Designing a nanobody against an ArsR family regulator

The target is an ArsR family transcriptional regulator from Actinomycetota: MAQASWTFLSNYGHVLVYLAKNPDARIRDIASAVGITERSAQGIIAELENAGYVAVKRIGRRNSYRVNPAKKFRHPVEADQSIAPLLKIFS

The starting nanobody, numbered sequentially like the target: EVQLVESGGGLVQAGGSLRLSCVASGIIPSDTWMAWYRQPPGNERDWVATIGEEDLWYADSVKGRFTVSRDNAKNTLYLQMNSLEPEDTATYYCWDVDRDIWGQGTLVTVSS

Predicted complex (target, then binder):
């Protein structure tokens, strides 16, 4: 199976849509699904949280993730659009 | 077809308070994602707050001063705005995120 040399979404987009569908995912599950290291997944989640796209809550021994669908995309090409349509595409 | 109508805007002096209402013409499920946006004169719409079934987010610029709530029995979303500043001057919009329906907006002007 040949792997694509590129994908339409960055790994930030991959983590975002994965968390929207899998709010109780473990870091190892996120990393495996996206195809990145656990360290990279943790870094991406921290950046998404700092920018207001993700809230991280600890429930017992696991994190629970919430995604704010009303936030806008960040790139000028994407400006003035919320991420809600992106989340709906992969829901 | 559901419609959203904002009201409660007006002219207020800095430090004052206003309560905005967003009334829906039909039933909005209690788990619907709703948001407030605002558009300052000559600028793009800025996110203000988001409310989900058990979720609340606020923009840093309004945190501690604004409160979002909903009354599902009245199909109404509220925005309580306290300690208003001139920078809060904008047209405020209610948004049903799930159905992608926007209200027409209500103007808030904060004078110094």
């Amino acid at each position: 199976m040949a792997q694509a040399s590129w994908t339409f979404l960055s790994n930030y987009g991959h983590v975002l849509v994965y968390l929207a569908k899998n709010p109780d995912a473990r870091i190892r599950d996120i990393a495996s699904a996206v195809g990145i290291t656990e360290r990279s997944a943790q870094g991406i989640i921290a950046e998404l949280e700092n920018a207001g796209y993700v809230a991280v809550k600890r429930i017992g021994r696991r994190n629970s993730y919430r995604v704010n669908p009303a936030k806008k995309f960040r790139h000028p090409v994407e400006a003035d659009q919320s991420i809600a349509p992106l989340l709906k595409i992969f829901s | 077809e559901v419609q959203l109508v904002e009201s409660g805007g007006g002219l207020v002096q800095a430090g004052g308070s206003l309560r905005l209402s967003c009334v829906a013409s039909g039933i909005i499920p209690s788990d619907t994602w709703m948001a407030w946006y605002r558009q300052p004169p000559g600028n793009e719409r800025d996110w203000v707050a988001t409310i989900g079934e058990e979720d609340l987010w606020y923009a840093d610029s309004v945190k501690g001063r604004f409160t979002v709530s909903r009354d599902n029995a009245k199909n109404t979303l509220y925005l309580q705005m306290n300690s208003l500043e001139p920078e809060d001057t904008a047209t405020y919009y209610c948004w049903d995120v799930d159905r992608d329906i926007w209200g027409q907006g209500t103007l808030v002007t904060v004078s110094s």

All structures and outcomes here are computer predictions, not laboratory measurements.

Trial 1. Problem: The nanobody's W57, in CDR2, rests against target A55, R66, V67 and N68. What does W57F do? Solution: The prediction hardly moves, so the starting sequence remains the working design. Phenylalanine keeps all these contacts except V67, which suggests that a smaller aromatic ring can do much the same job.

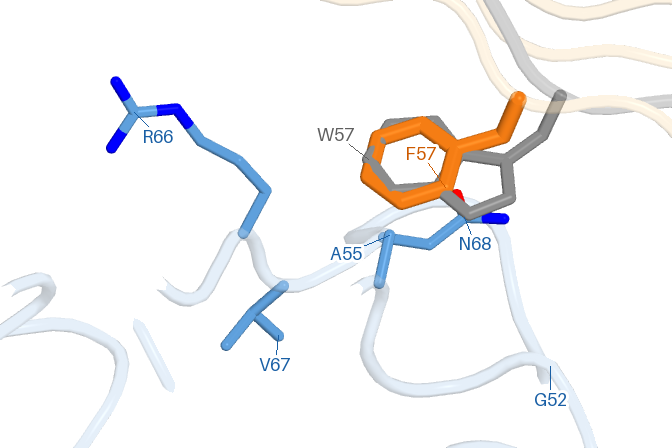
W57F near target G52, A55, R66, V67 and N68, with the old side chain gray, the new one orange and target residues blue. These views use one predicted model apiece and draw its polar contacts as dashes; the discussion ignores those that don't recur across predictions.

Trial 2. Problem: In CDR1, W33 lies against target P69. How does W33Y compare? Solution: It comes out about even in silico and is not kept. Tyrosine also meets P69, so either ring seems able to cover the proline.

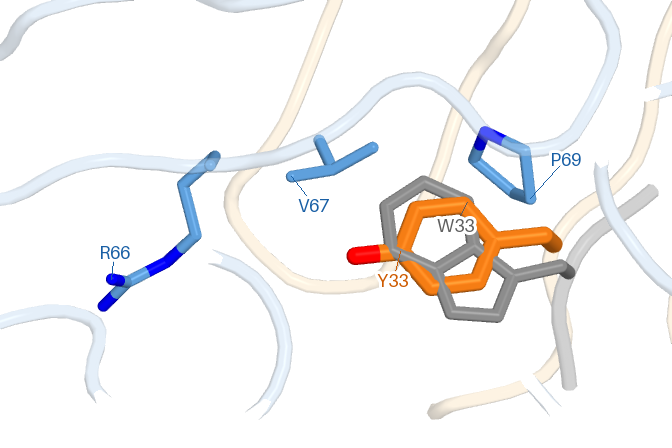
W33Y beside target R66, V67 and P69.

Trial 3. Problem: T50, in CDR2, hydrogen-bonds to target N68 and nestles against both N68 and A70. What follows from T50I? Solution: The predicted loss is large, and threonine stays. The variant cannot be placed reliably on the target. Isoleucine lacks the hydroxyl and adds bulk, so it probably gives up the hydrogen bond while crowding the site.

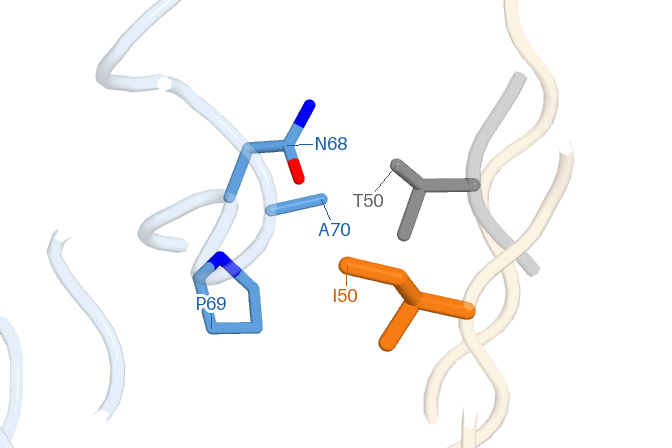
T50I with target N68, P69 and A70.

Trial 4. Problem: The nanobody's D55 forms a salt bridge with target R66. What happens when D55V removes the charge? Solution: The result is a predicted gain, and D55V enters the working design. Valine leans on R66, while nanobody W47 picks up target A70 and nanobody W57 reaches target G52 and V54. Closer nonpolar packing may be worth more here than the original salt bridge.

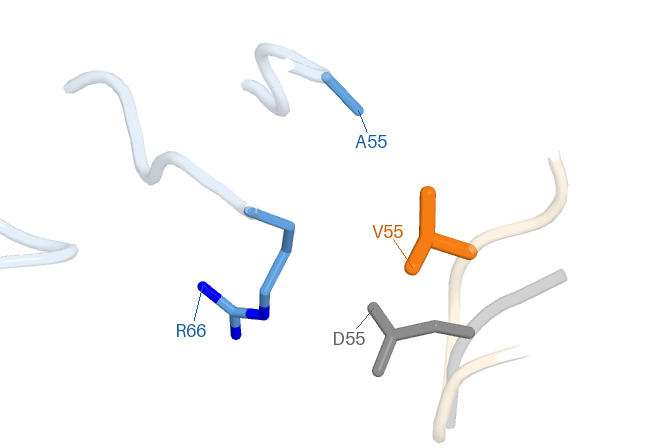
D55V next to target A55 and R66.

Trial 5. Problem: With V55 in place, the nanobody still carries W33, its contact with target P69. What does W33Y do now? Solution: This time it outperforms the working design in silico and is carried forward. Tyrosine touches P69 just as tryptophan does, so the contacts do not explain the gain. The contrast with trial 2 suggests that its effect depends on the residue at nanobody position 55.

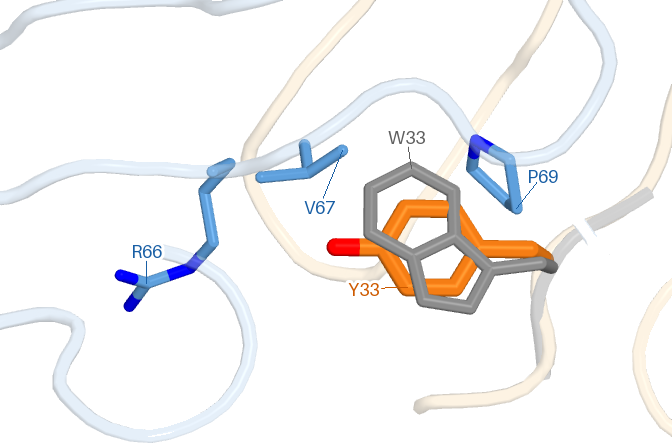
W33Y with target R66, V67 and P69.

Trial 6. Problem: The nanobody's Y33 now covers target P69. What is the effect of removing its hydroxyl with Y33F? Solution: The two designs are roughly tied in the prediction, and Y33 stays. Phenylalanine holds the P69 contact, implying that the hydroxyl contributes little.

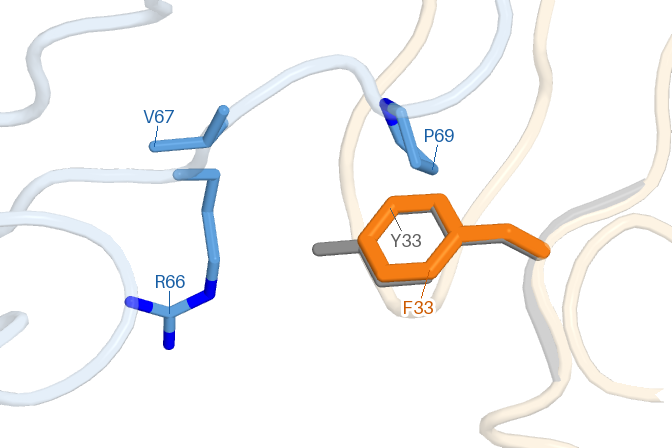
Y33F near target R66, V67 and P69.

Trial 7. Problem: The nanobody's T50 hydrogen-bonds to target N68 and fits against N68 and A70. How does T50S fare? Solution: It underperforms in silico and is dropped. Serine preserves the hydrogen bond but loses the packing against both residues. Threonine's methyl group therefore appears to matter in its own right.

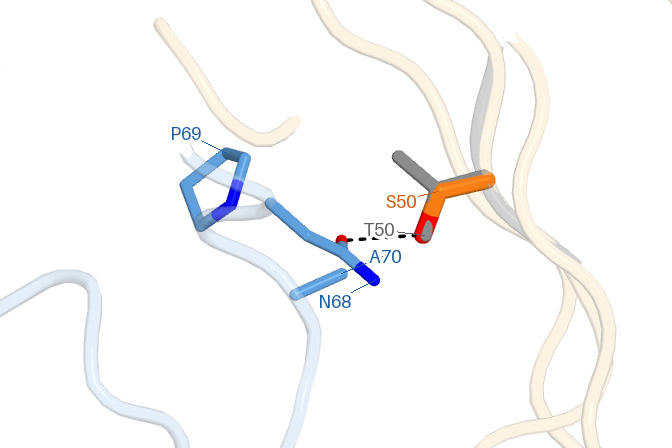
T50S beside target N68, P69 and A70.

Trial 8. Problem: Nanobody T50 engages target N68 and A70, nanobody W57 spans target G52, V54, A55 and R66 through N68, and nanobody D98 grazes target K88. What comes of T50Y/W57S/D98Q? Solution: A large predicted loss leaves the working design unchanged, and no dependable model of the complex emerges. Crowding at position 50 and removal of the ring at 57 are plausible causes, but the effects of the three substitutions cannot be separated.

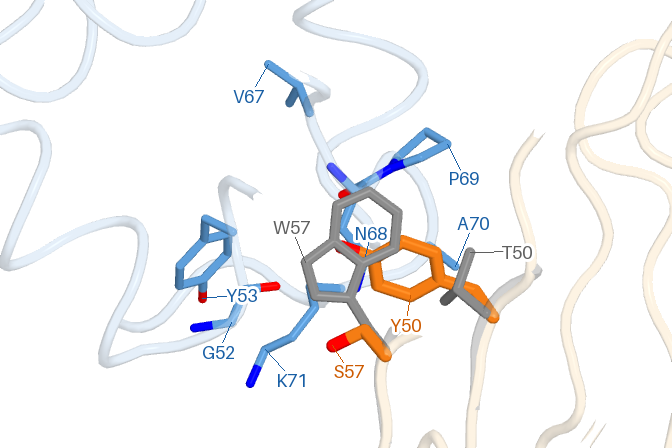
W57S and T50Y, overlaid on the earlier design's pose, with target G52, Y53 and V67 through K71.

Trial 9. Problem: E54, in CDR2, only brushes target K57. What does E54F change? Solution: The predicted outcome is essentially the same, so E54 stays. Phenylalanine is also only marginally in contact with K57, and its ring seems to find no useful surface to cover.

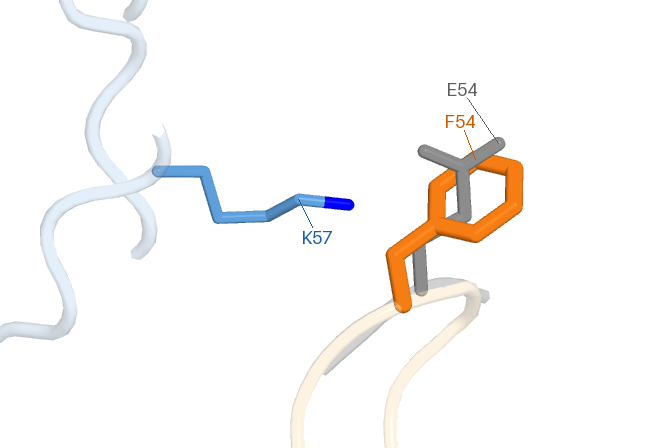
E54F next to target K57.

Trial 10. Problem: The nanobody's Y33 presents a ring to target P69. How does the flexible, charged side chain of Y33R compare? Solution: It is level with the working design in silico and is not adopted. Arginine keeps the P69 contact and hydrogen-bonds to the backbone of target V67, while nanobody V55 reaches target K57. The cost of ordering and partly burying an arginine may offset these additions.

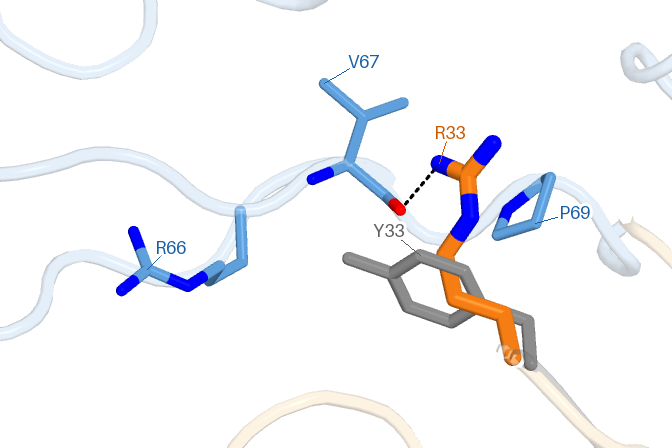
Y33R with target R66, V67 and P69.

Trial 11. Problem: The nanobody's A35 sits just within reach of target A70. What happens when A35V enlarges it? Solution: The substitution brings a predicted loss, and alanine is retained. Valine does press on A70, and nanobody W95 gains target A84. However, nanobody T50 loses A70, and nanobody W57 loses target G52 and V54. The extra bulk probably props CDR2 away from the target.

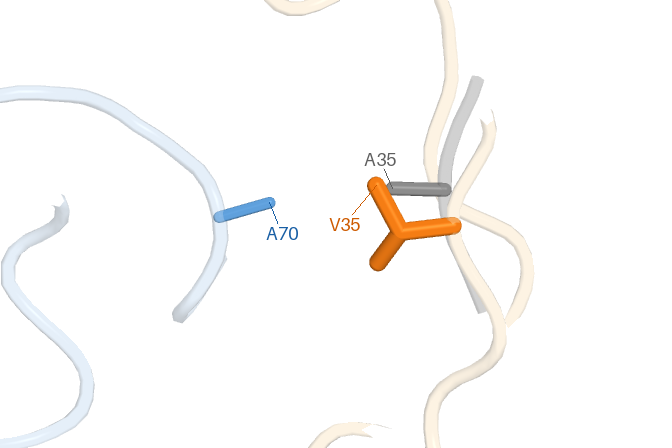
A35V beside target A70.

Trial 12. Problem: The working design now carries Y33 and V55, with T50 still hydrogen-bonded to target N68 and touching A70. What does T50I do in this setting? Solution: It again underperforms badly in silico and is discarded. As in trial 3, the prediction finds no convincing arrangement of the two proteins. The substitutions elsewhere apparently do not relax the preference for a small, polar side chain here.

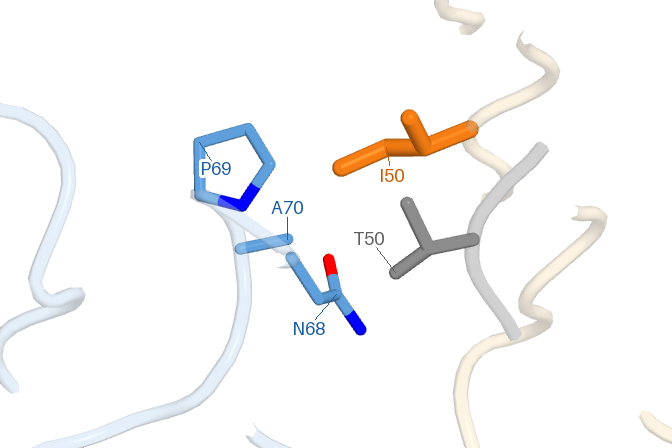
T50I near target N68, P69 and A70.

Trial 13. Problem: The nanobody's W57 spreads over target G52, V54, A55, R66, V67 and N68. What is the result of W57L? Solution: The predicted loss is large, so tryptophan stays. Leucine touches only N68, and the nanobody shifts. Its Y33, W47 and T50 pick up target K88, N68 and P69, respectively, while its Y37 leaves target K72 and its E44 leaves target D80. A broad ring may be what holds the original orientation.

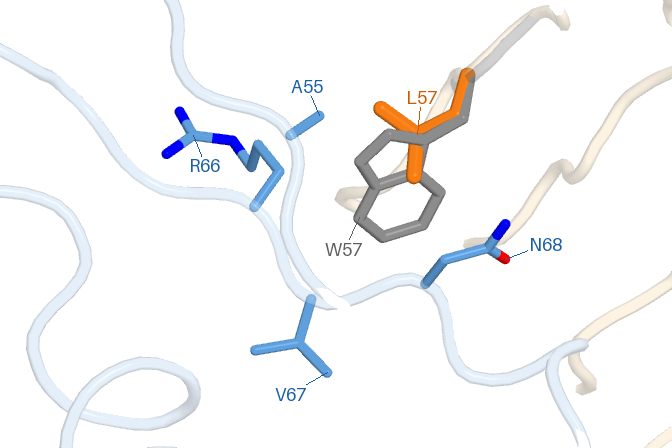
W57L with target A55, R66, V67 and N68, the old nanobody overlaid on the new pose.

Trial 14. Problem: The nanobody's W57 still covers that same target patch. How does a differently branched side chain, W57I, fare? Solution: It too underperforms by a wide margin in silico and is set aside. Isoleucine reaches only target A55 and N68. Nanobody W47 and V97 gain target N68 and A70, respectively, but nanobody R45 loses its backbone hydrogen bond to target K72, and E44 again parts from target D80. Hydrophobicity alone seems insufficient at position 57, where only the aromatic residues have held up.

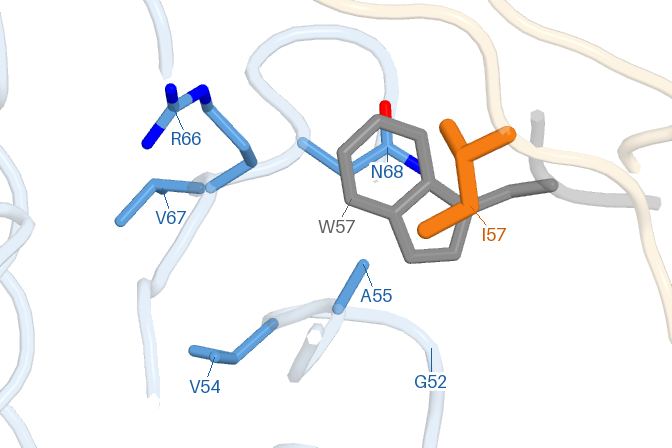
W57I among target G52, V54, A55, R66, V67 and N68.

Trial 15. Problem: In CDR2, E54 skims target K57, L56 has no consistent target contact, and W57 covers target G52, V54, A55 and R66 through N68. What does E54D/L56T/W57F do? Solution: The combination gives a predicted gain and becomes the working design. D54 settles against target K57, makes a backbone hydrogen bond with it and forms a salt bridge with target R66. T56 has no lasting contact, and F57 keeps the whole patch except G52. The new interactions of the shorter acid are a plausible explanation, but no variant tests E54D alone, so the credit belongs to the set.

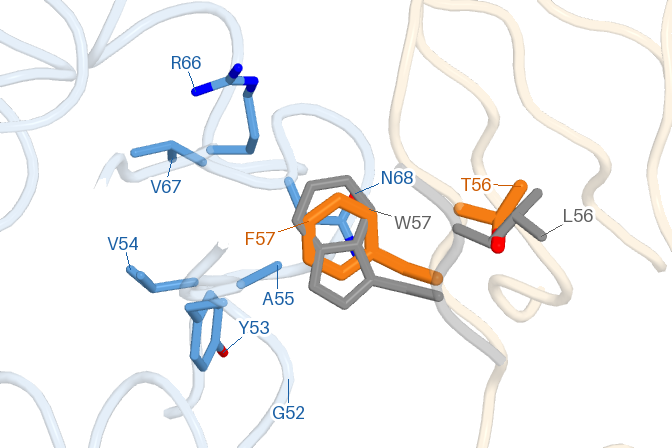
W57F and L56T with target G52 through A55 and R66 through N68.

Trial 16. Problem: Nanobody A35 lightly touches target A70, nanobody F57 covers target V54, A55 and R66 through N68, and R99 in CDR3 has no regular target partner. What follows from A35F/F57M/R99K? Solution: This is a large predicted loss, and none of the substitutions is kept. The variant has no trustworthy placement on the target. Added bulk at 35 and a missing ring at 57 would fit trials 11, 13 and 14, although no single cause is isolated.

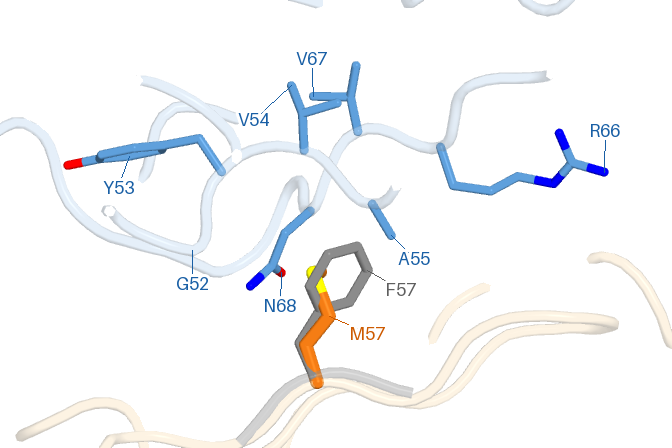
F57M, overlaid on the earlier design's pose, with target G52 through A55 and R66 through N68.

The best design overall comes from trial 15 and carries W33Y/E54D/D55V/L56T/W57F. It far outperforms the starting nanobody in silico, and its interface is predicted with confidence.

Its sequence is: EVQLVESGGGLVQAGGSLRLSCVASGIIPSDTYMAWYRQPPGNERDWVATIGEDVTFYADSVKGRFTVSRDNAKNTLYLQMNSLEPEDTATYYCWDVDRDIWGQGTLVTVSS

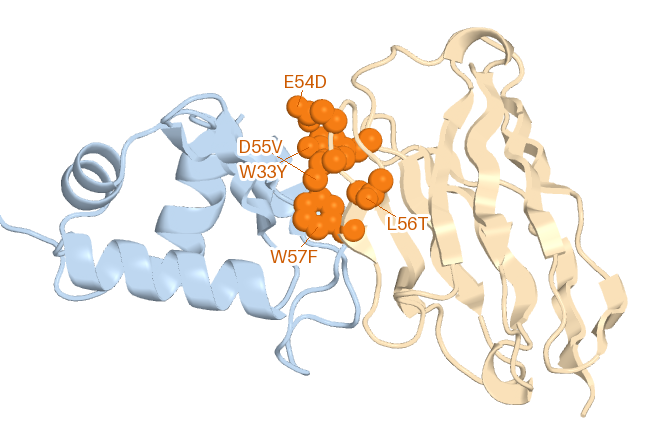
The whole final complex, with the target pale blue, the nanobody pale orange and the side chains that differ from the start as orange spheres.

Against this target, the predictions favor a binder whose CDR2 fits closely around target R66 through A70 and the neighboring strand. Binder position 57 does best with an aromatic ring, either tryptophan or phenylalanine. At position 50 they prefer threonine, which offers target N68 a hydroxyl and has a methyl group for packing. Valine is favored over aspartate at 55, and aspartate at 54, paired with target R66, is favored in combination with T56 and F57. Position 33 is more tolerant, with tyrosine, phenylalanine and arginine doing about equally well against target P69.

The rest of the modelled interface comes largely from framework residues Y37, R45 and W47, along target A70 through K72, and from CDR3 residues W95, V97 and D98, against target P69, A70, S82 and K88. None of these is substituted on its own, so their preferences remain open.

The predictions argue against enlarging binder A35, making T50 bulkier or smaller, and trading the ring at 57 for an aliphatic side chain. They also favor judging a new contact by its effect on the rest of the interface, since it may come at the expense of those already in place.